# Reading a nanobody interface through its mutations

The starting design was a nanobody (VHH) of 121 residues, modelled against a largely helical site on a HEAT repeat domain-containing protein from Azospirillum argentinense. All structures and binding effects described here were computed, not measured.

Target sequence: METLIRLLQTDLSAEDAAEVPAVIKDVSQDNERTAAAAVRLRGMLSKLGKPAHDVAIKVISDIASATAKKFLGL

Starting binder sequence: EVQLVESGGGLVQPGGSLRLSCAASGSISGIFVMAWYRQAPGKGRELVAGILDTGYTFYADSVKGRFTISRDNAKNTLYLQMNSLRPEDTAVYYCAFIKINPELLSYTTYWGQGTLVTVSS

Predicted starting complex, target first:
Amino acid sequence: METLIRLLQTDLSAEDAAEVPAVIKDVSQDNERTAAAAVRLRGMLSKLGKPAHDVAIKVISDIASATAKKFLGL
Amino acid sequence: EVQLVESGGGLVQPGGSLRLSCAASGSISGIFVMAWYRQAPGKGRELVAGILDTGYTFYADSVKGRFTISRDNAKNTLYLQMNSLRPEDTAVYYCAFIKINPELLSYTTYWGQGTLVTVSS
């Protein structure tokens, strides 16, 4: 998942980029933070150009919990 | 800095198979994604399949179970095995290399020239 993390970190501020590992962890788990993490992740995805966005979406689709998929529209 | 050359496209009947190749040269190291995209006439380019530098593979829903992506690290060559081809698979297929620079929080996308796949009776 490091590749996904690094891809999502592009075009973010250093502060926002630092959140990405935790956001991905919470999206892949089904915990009390998952819904908020999915909403946060949607914002991060919107900053990617189309080729990278398509890749990120497919990888996230494979790893995300059912709860996270609901909030991501997957 | 990275050059990509696709080959293996052609005309095939429905139900047939083709194997696409993408030879990569240049700086092929670090954190990256290699992928196949396709573009049908009058449509946008869509992701078909990809592989991360770690070996993790992923597929568009429309090709899952029919297409297999693989990579020969020694030759820096990406492959797409396409089985059970359908007329809707007709498109120009492009190889893409997305190189991530984690220090700059940026990425660069390199594209090949494309190879035409036609699935028709």

Numbering runs sequentially along each chain, without an antibody scheme. The binder's three variable loops, CDR1 to CDR3, met two stretches of the target. Near the target's N-terminus, binder Ile31, Leu52 and Asp53 gathered around target Thr3, while CDR3 lay along target Arg6, Leu7, Thr10 and Asp11. On the second stretch, binder Val33, Tyr56 and Phe58 covered target Val55 and Val59. The binder's framework contributed too: Tyr37 and Trp111 rested against target Pro51, and Asp61 formed a salt bridge with target Lys58.

## Trial 1: Thr109→Ser

With Thr109→Ser, the binder was expected to bind about as tightly as before. The mutation removed a methyl group from CDR3, and neither side chain made a lasting target contact. Elsewhere, binder Leu105 gained packing against target Ala17, while binder Tyr107 lost its hydrogen bond to the target Gly49 backbone and binder Trp111 left target Pro51. The starting design remained the running best.

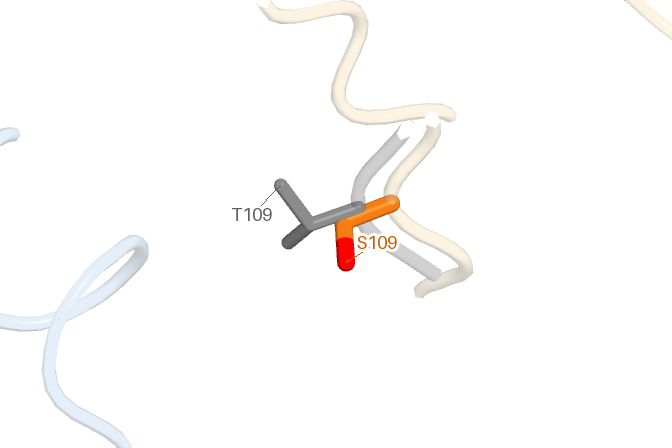
Thr109→Ser is shown with the old side chain gray and the new one orange; target residues, blue in close-ups, are too distant to appear here. Dashes in these pictures mark polar contacts in a single prediction; the text counts only contacts that most of the models share.

## Trial 2: Leu105→Ile and Tyr107→Trp

In the Leu105→Ile and Tyr107→Trp variant, the binder's predicted hold on the target was far weaker. In CDR3, Leu105 had made a backbone-to-backbone hydrogen bond with target Asp11, and Tyr107 had nestled against target Leu7, Thr10 and Ala52. The variant could not be placed reliably. Branching near the backbone or a larger ring may have disturbed the loop, but the effects were not separated.

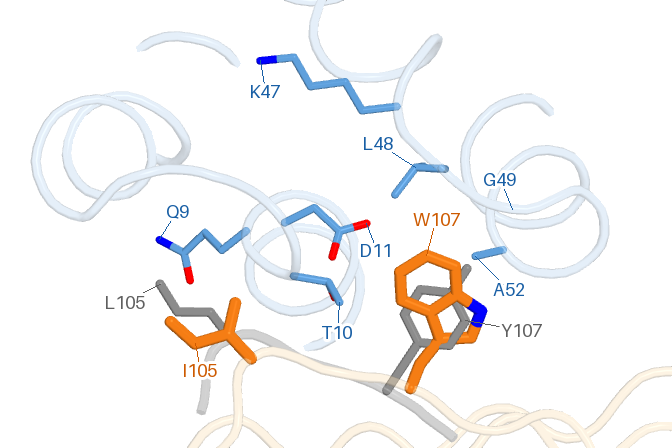
Leu105→Ile and Tyr107→Trp are shown with target residues including Thr10, Asp11, Gly49 and Ala52.

## Trial 3: Leu52→Gly, Thr57→His and Ser106→Arg

Leu52→Gly, Thr57→His and Ser106→Arg were worth a look, because together they severely impaired predicted binding. In CDR2, Leu52 had leaned on target Thr3 and Thr57 had only grazed target Asp62; Ser106 in CDR3 had brushed target Thr10. No dependable complex emerged. Glycine removes packing surface and loosens the backbone, a plausible cost, although either bulkier newcomer could also have interfered.

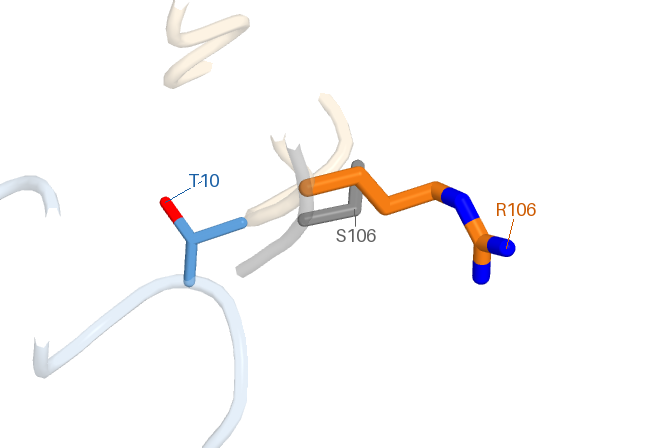
Ser106→Arg is shown beside target Thr10.

## Trial 4: Ile100→Ala and Ser106→Asn

In silico, Ile100→Ala with Ser106→Asn lowered affinity greatly. Of these CDR3 residues, Ile100 had lain against target Arg6 and Leu7, whereas Ser106 hardly reached target Thr10. Alanine was probably too short to cover the same surface, but the variant's placement was uncertain and asparagine may have contributed.

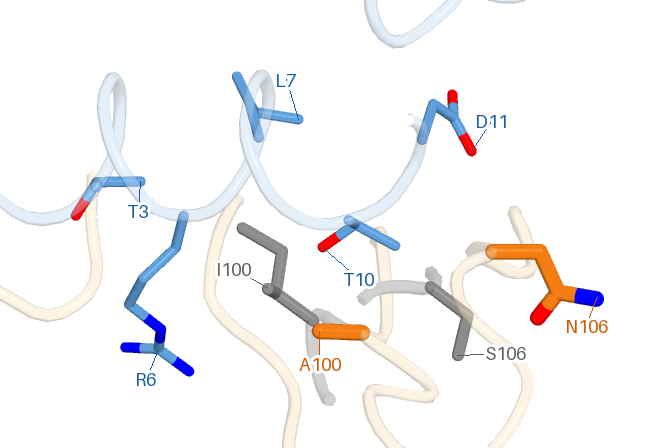
Ile100→Ala and Ser106→Asn are shown with target Thr3, Arg6, Leu7, Thr10 and Asp11.

## Trial 5: Ala96→Leu

With Ala96→Leu, the binder was expected to bind far less tightly. Ala96, at the base of CDR3, had no persistent target contact, and the variant gave no trustworthy bound arrangement. The contacts therefore did not explain the loss; perhaps this design lacked room for the larger side chain.

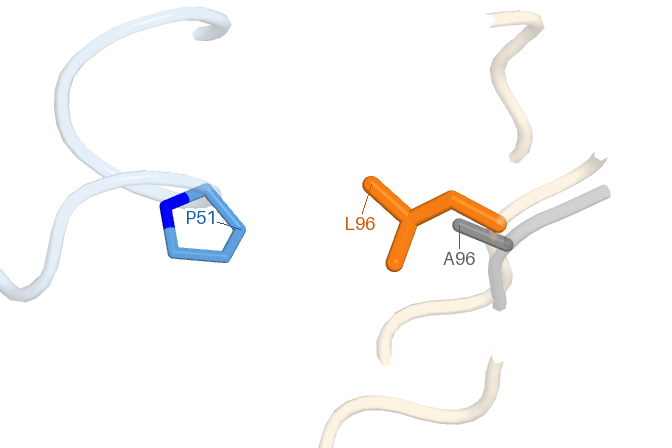
Ala96→Leu is shown near target Pro51.

## Trial 6: Phe58→Glu and Ile100→Lys

In the Phe58→Glu and Ile100→Lys variant, the modelled hold was much weaker. Phe58 in CDR2 had spread its ring over target Val55, Lys58 and Val59, and binder Ile100 had covered target Arg6 and Leu7. The new contacts could not be established. Both mutations put charge where nonpolar groups had packed, which probably made shedding water costly, and the lysine may also have repelled target Arg6.

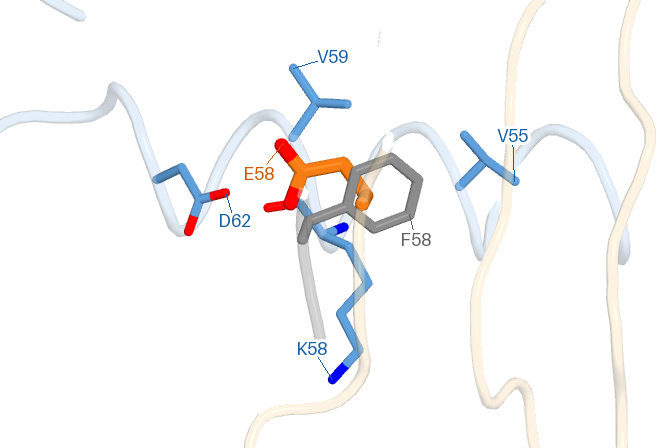
Phe58→Glu is shown with target Val55, Lys58, Val59 and Asp62.

## Trial 7: Asp53→Phe and Phe58→Leu

Asp53→Phe with Phe58→Leu deserved attention, because the pair sharply reduced predicted binding. Both sat in CDR2, where Asp53 had hydrogen-bonded to target Thr3, something a phenylalanine side chain cannot do. Leucine kept position 58 nonpolar but offered less surface for target Val55 and Val59. Either change could have mattered, and there was no reliable complex to inspect.

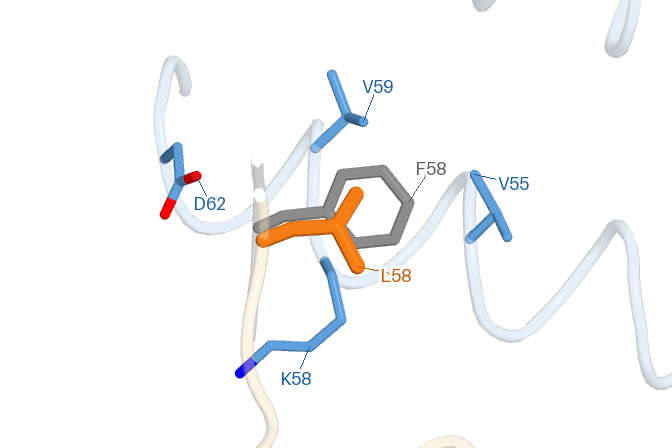
Phe58→Leu is shown with target Val55, Lys58, Val59 and Asp62.

## Trial 8: Ile31→Pro and Thr109→Ser

Ile31→Pro with Thr109→Ser raised computed affinity, and this variant replaced the starting design as the running best. Ile31 in CDR1 had pressed against target Thr3 and Arg6, which proline only skimmed. Binder Ser109 brushed target Pro51, and binder Leu105 gained packing against target Ala17.

Thr109→Ser alone had produced that Ala17 contact without benefit, which pointed to proline, by itself or together with serine. Its lighter contacts did not explain the gain, but its ring may have held CDR1 in a useful shape.

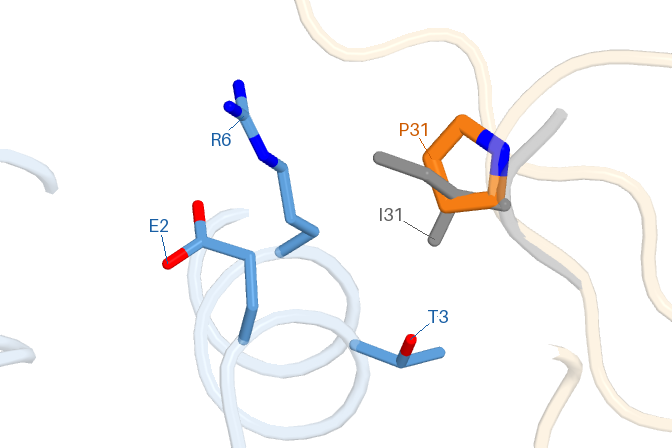
Ile31→Pro is shown with target Glu2, Thr3 and Arg6.

## Trial 9: Pro31→Thr

With Pro31→Thr, the binder was expected to bind much less tightly. Proline had made only glancing contact with target Thr3 and Arg6, yet replacing it left the binder without a convincing placement. This supported the inference that backbone restraint mattered here, since neither threonine nor isoleucine restricts a loop as proline does.

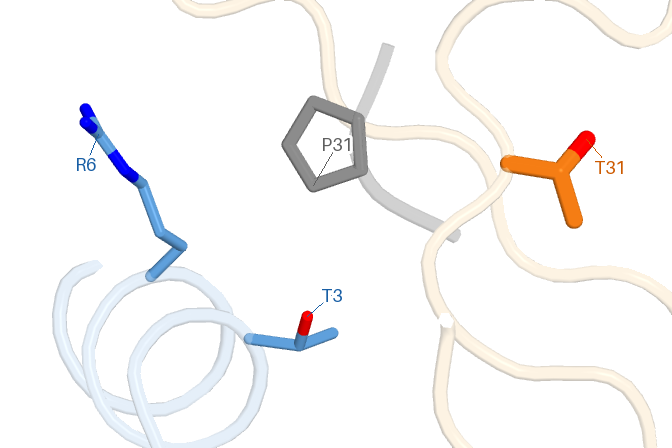
Pro31→Thr is shown with target Thr3 and Arg6, with the variant laid onto the earlier design's pose.

## Trial 10: Tyr56→His and Ile98→Ser

In the Tyr56→His and Ile98→Ser variant, the predicted hold was far weaker. In the running best, Tyr56 of CDR2 lay against target Met1 and Val59; histidine kept Val59 and both touched and hydrogen-bonded to target Asp62. In CDR3, serine gave up Ile98's packing against target Pro51. Binder Tyr59 also lost its backbone hydrogen bond to target Lys58, and binder Leu105 left target Ala17. These losses apparently outweighed the new polar contact.

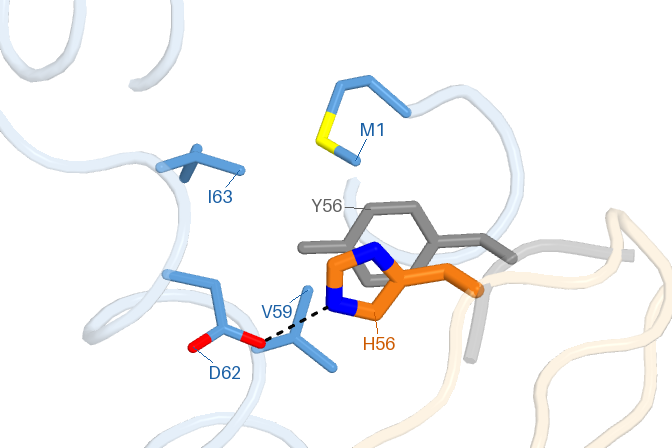
Tyr56→His is shown with target Met1, Val59, Asp62 and Ile63.

## Trial 11: Leu105→Gln

Leu105→Gln was instructive, because it impaired predicted binding. Glutamine kept the backbone pairing with target Asp11 and added hydrogen bonds to the backbones of target Gln9 and Leu12, but lost leucine's packing against target Ala17. Gains elsewhere, including a hydrogen bond from binder Tyr37 to target Asp54, did not compensate. Polar groups give up bonds to water on entering an interface, so the new bonds may have earned little.

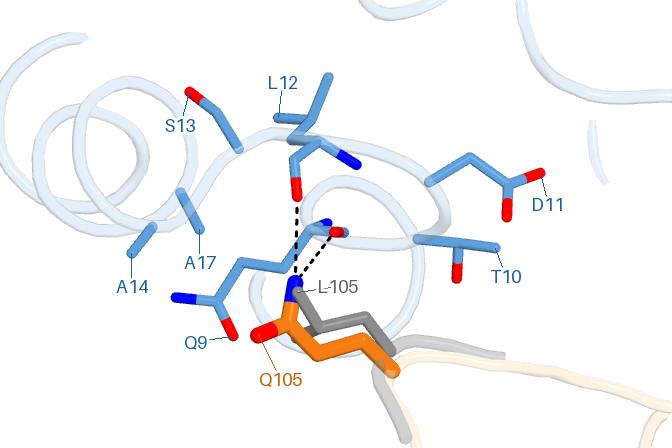
Leu105→Gln is shown with target Gln9 through Ala14, and Ala17.

## Trial 12: Leu52→Ile and Leu105→Met

In silico, Leu52→Ile with Leu105→Met lowered affinity. Isoleucine preserved the contact with target Thr3. Methionine only skimmed target Gln9 through Ser13 and Ala17, and the backbone bond to target Asp11 disappeared, although binder Tyr107 gained packing against target Leu7. The flexible methionine seemed the likelier cause, but it was not tested alone.

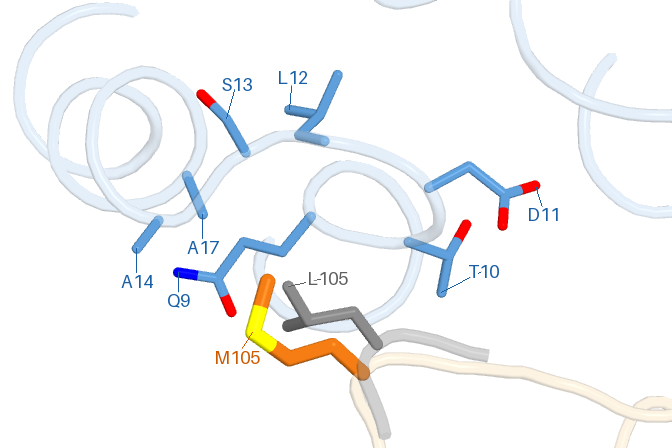
Leu105→Met is shown with target Gln9 through Ala14, and Ala17.

## Trial 13: Tyr59→Pro, Pro102→Gln and Leu105→Pro

With Tyr59→Pro, Pro102→Gln and Leu105→Pro, the binder was expected to bind far less tightly. Position 59 in CDR2 lost its backbone hydrogen bond to target Lys58. In CDR3, Gln102 scarcely reached target Arg6, where proline had rested. Binder Pro105 kept the bond to target Asp11 but packed against target Gln9 instead of Ala17. Binder Leu52 also left target Thr3, suggesting that adding and removing prolines had shifted the loops.

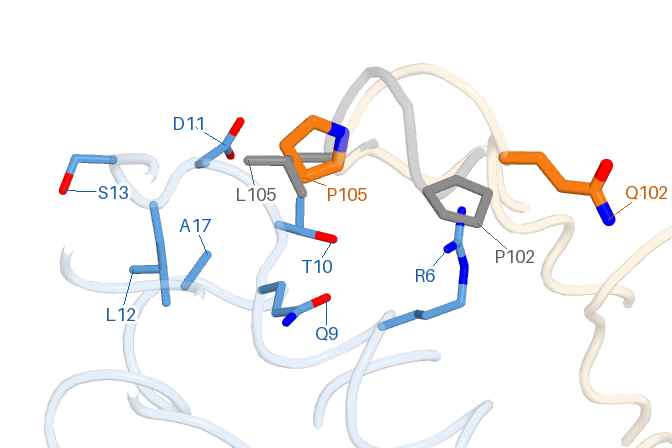
Leu105→Pro and Pro102→Gln are shown with target residues including Arg6, Gln9, Asp11 and Ala17.

## Trial 14: Phe32→Tyr, Asp53→Pro and Ser106→Thr

In the Phe32→Tyr, Asp53→Pro and Ser106→Thr variant, the computed hold was much weaker. Position 32 in CDR1 lost its faint contact with target Thr3, binder Pro53 replaced a hydrogen bond to that threonine with packing, and position 106 still only brushed target Thr10. Despite gains elsewhere, binder Tyr56 and Phe58 both came away from target Val59, so proline may have distorted CDR2.

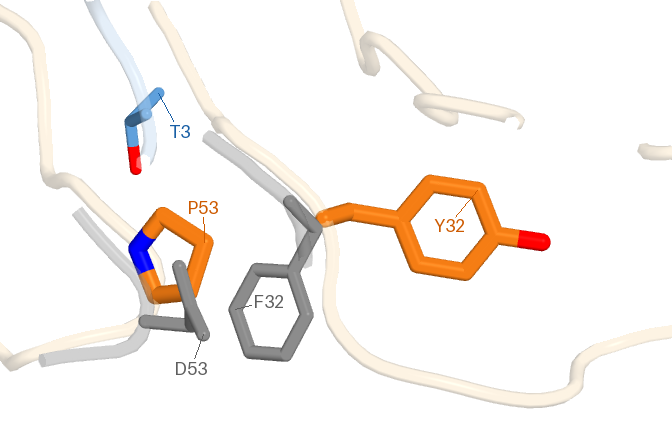
Asp53→Pro and Phe32→Tyr are shown with target Thr3.

## Trial 15: Val33→Ile, Thr54→Val and Tyr107→Ser

Val33→Ile, Thr54→Val and Tyr107→Ser merited a look, because together they improved predicted binding. All three joined Pro31 and Ser109 in the running best.

In CDR1, Val33 had reached only target Val55; isoleucine, one carbon larger, also reached target Thr3 and Leu7, bridging both stretches of the site. Binder Ser107 exchanged tyrosine's packing against target Thr10 and Ala52 for a hydrogen bond to Thr10. Position 54 in CDR2 lost its slight contact with target Thr3. Elsewhere, binder Tyr37 hydrogen-bonded to target Asp54, and binder Ile98 settled against target Ala52 and Val55. A snugger overall fit was plausible, but no single mutation could take the credit.

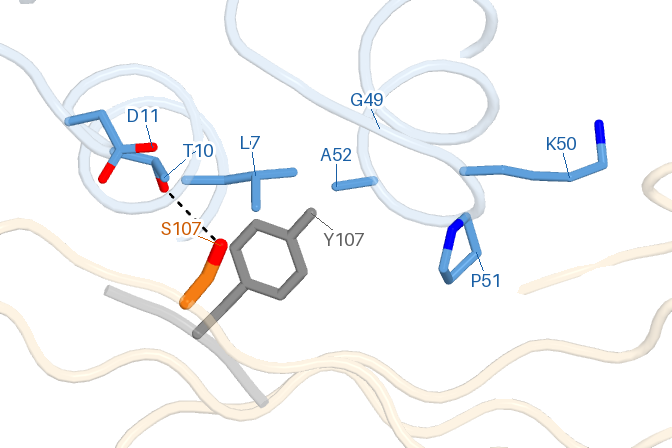
Tyr107→Ser is shown with target residues including Leu7, Thr10 and Ala52.

## Trial 16: Ala96→Leu

In silico, Ala96→Leu raised affinity, and it was carried into the running best. Binder Ala96 already touched target Pro51 in this background, and leucine kept that contact. Binder Ile98 and Ser109 stopped packing there, and Ile98 also left target Val55, so leucine may have taken over covering the proline ring.

The same mutation had been strongly unfavorable in trial 5, when Ala96 had no lasting target contact. The intervening mutations had presumably made room or altered how the binder sat.

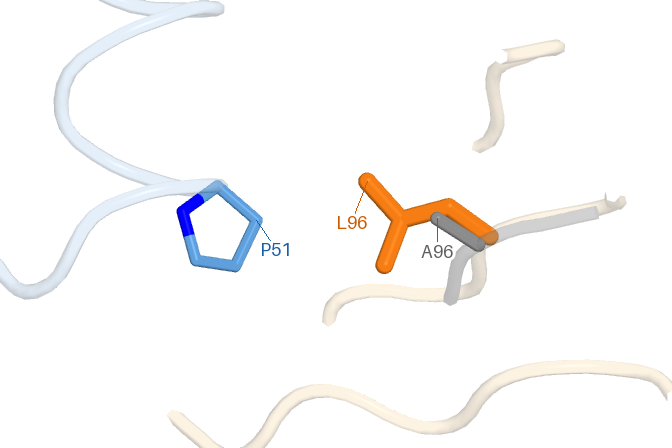
Ala96→Leu is shown beside target Pro51.

## Trial 17: Phe32→Trp, Ile33→Tyr and Pro102→Glu

With Phe32→Trp, Ile33→Tyr and Pro102→Glu, the binder was expected to bind far less tightly, and the running best stood. Binder Phe32 had grazed target Thr3, Ile33 had fitted among target Thr3, Leu7 and Val55, and Pro102 had rested on target Arg6. No reliable arrangement emerged. Larger rings may have crowded CDR1, and losing proline may have loosened CDR3, even though glutamate could in principle pair with arginine.

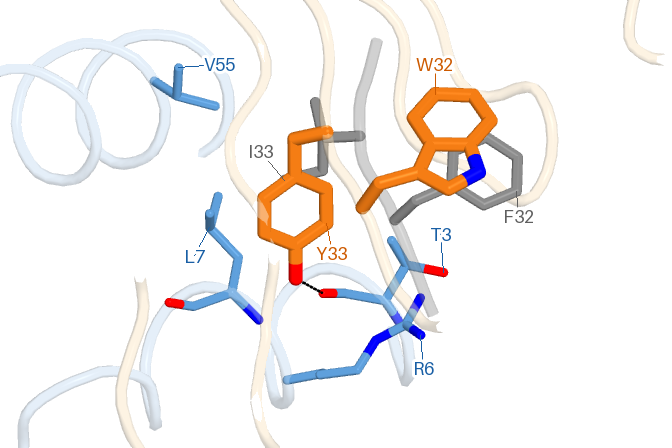
Ile33→Tyr and Phe32→Trp are shown with target Thr3, Arg6, Leu7 and Val55.

## The resulting design and what the target favors

The overall best design came from trial 16 and was predicted to bind far better than the start, with a confidently modelled interface. It carried Ile31→Pro, Val33→Ile, Thr54→Val, Ala96→Leu, Tyr107→Ser and Thr109→Ser.

Final binder sequence: EVQLVESGGGLVQPGGSLRLSCAASGSISGPFIMAWYRQAPGKGRELVAGILDVGYTFYADSVKGRFTISRDNAKNTLYLQMNSLRPEDTAVYYCLFIKINPELLSSTSYWGQGTLVTVSS

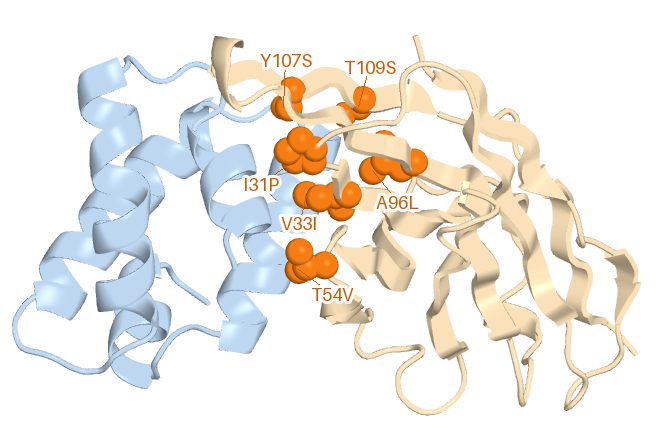
The whole final complex is shown with the target pale blue, the binder pale orange and the side chains that differ from the start as orange spheres.

The predictions favored nonpolar side chains sized to fit the target's helices. Binder Ile33 bridged target Thr3, Leu7 and Val55; aromatic Tyr56 and Phe58 covered target Val59; and Ile100 and Pro102 lay against target Arg6. Binder Leu96 joined Trp111 on target Pro51, though it helped only after other mutations were in place. Single mutations supported proline over threonine at binder position 31, and leucine over glutamine at 105, beside target Ala17.

Around this packing, the favored design kept polar partners: binder Asp53 with target Thr3, Ser107 with target Thr10, Tyr37 with target Asp54, Tyr56 with target Asp62, and Asp61 with target Lys58. The backbones of binder Tyr59 and Leu105 bonded to target Lys58 and Asp11, respectively.

The predictions disfavored variants with charged or smaller side chains at binder positions 58 and 100, a large ring at 33, tryptophan at 107, or glycine or proline at the CDR2 sites tried, although each of these came with other mutations. They also cautioned against trading a well-seated leucine for extra hydrogen bonds.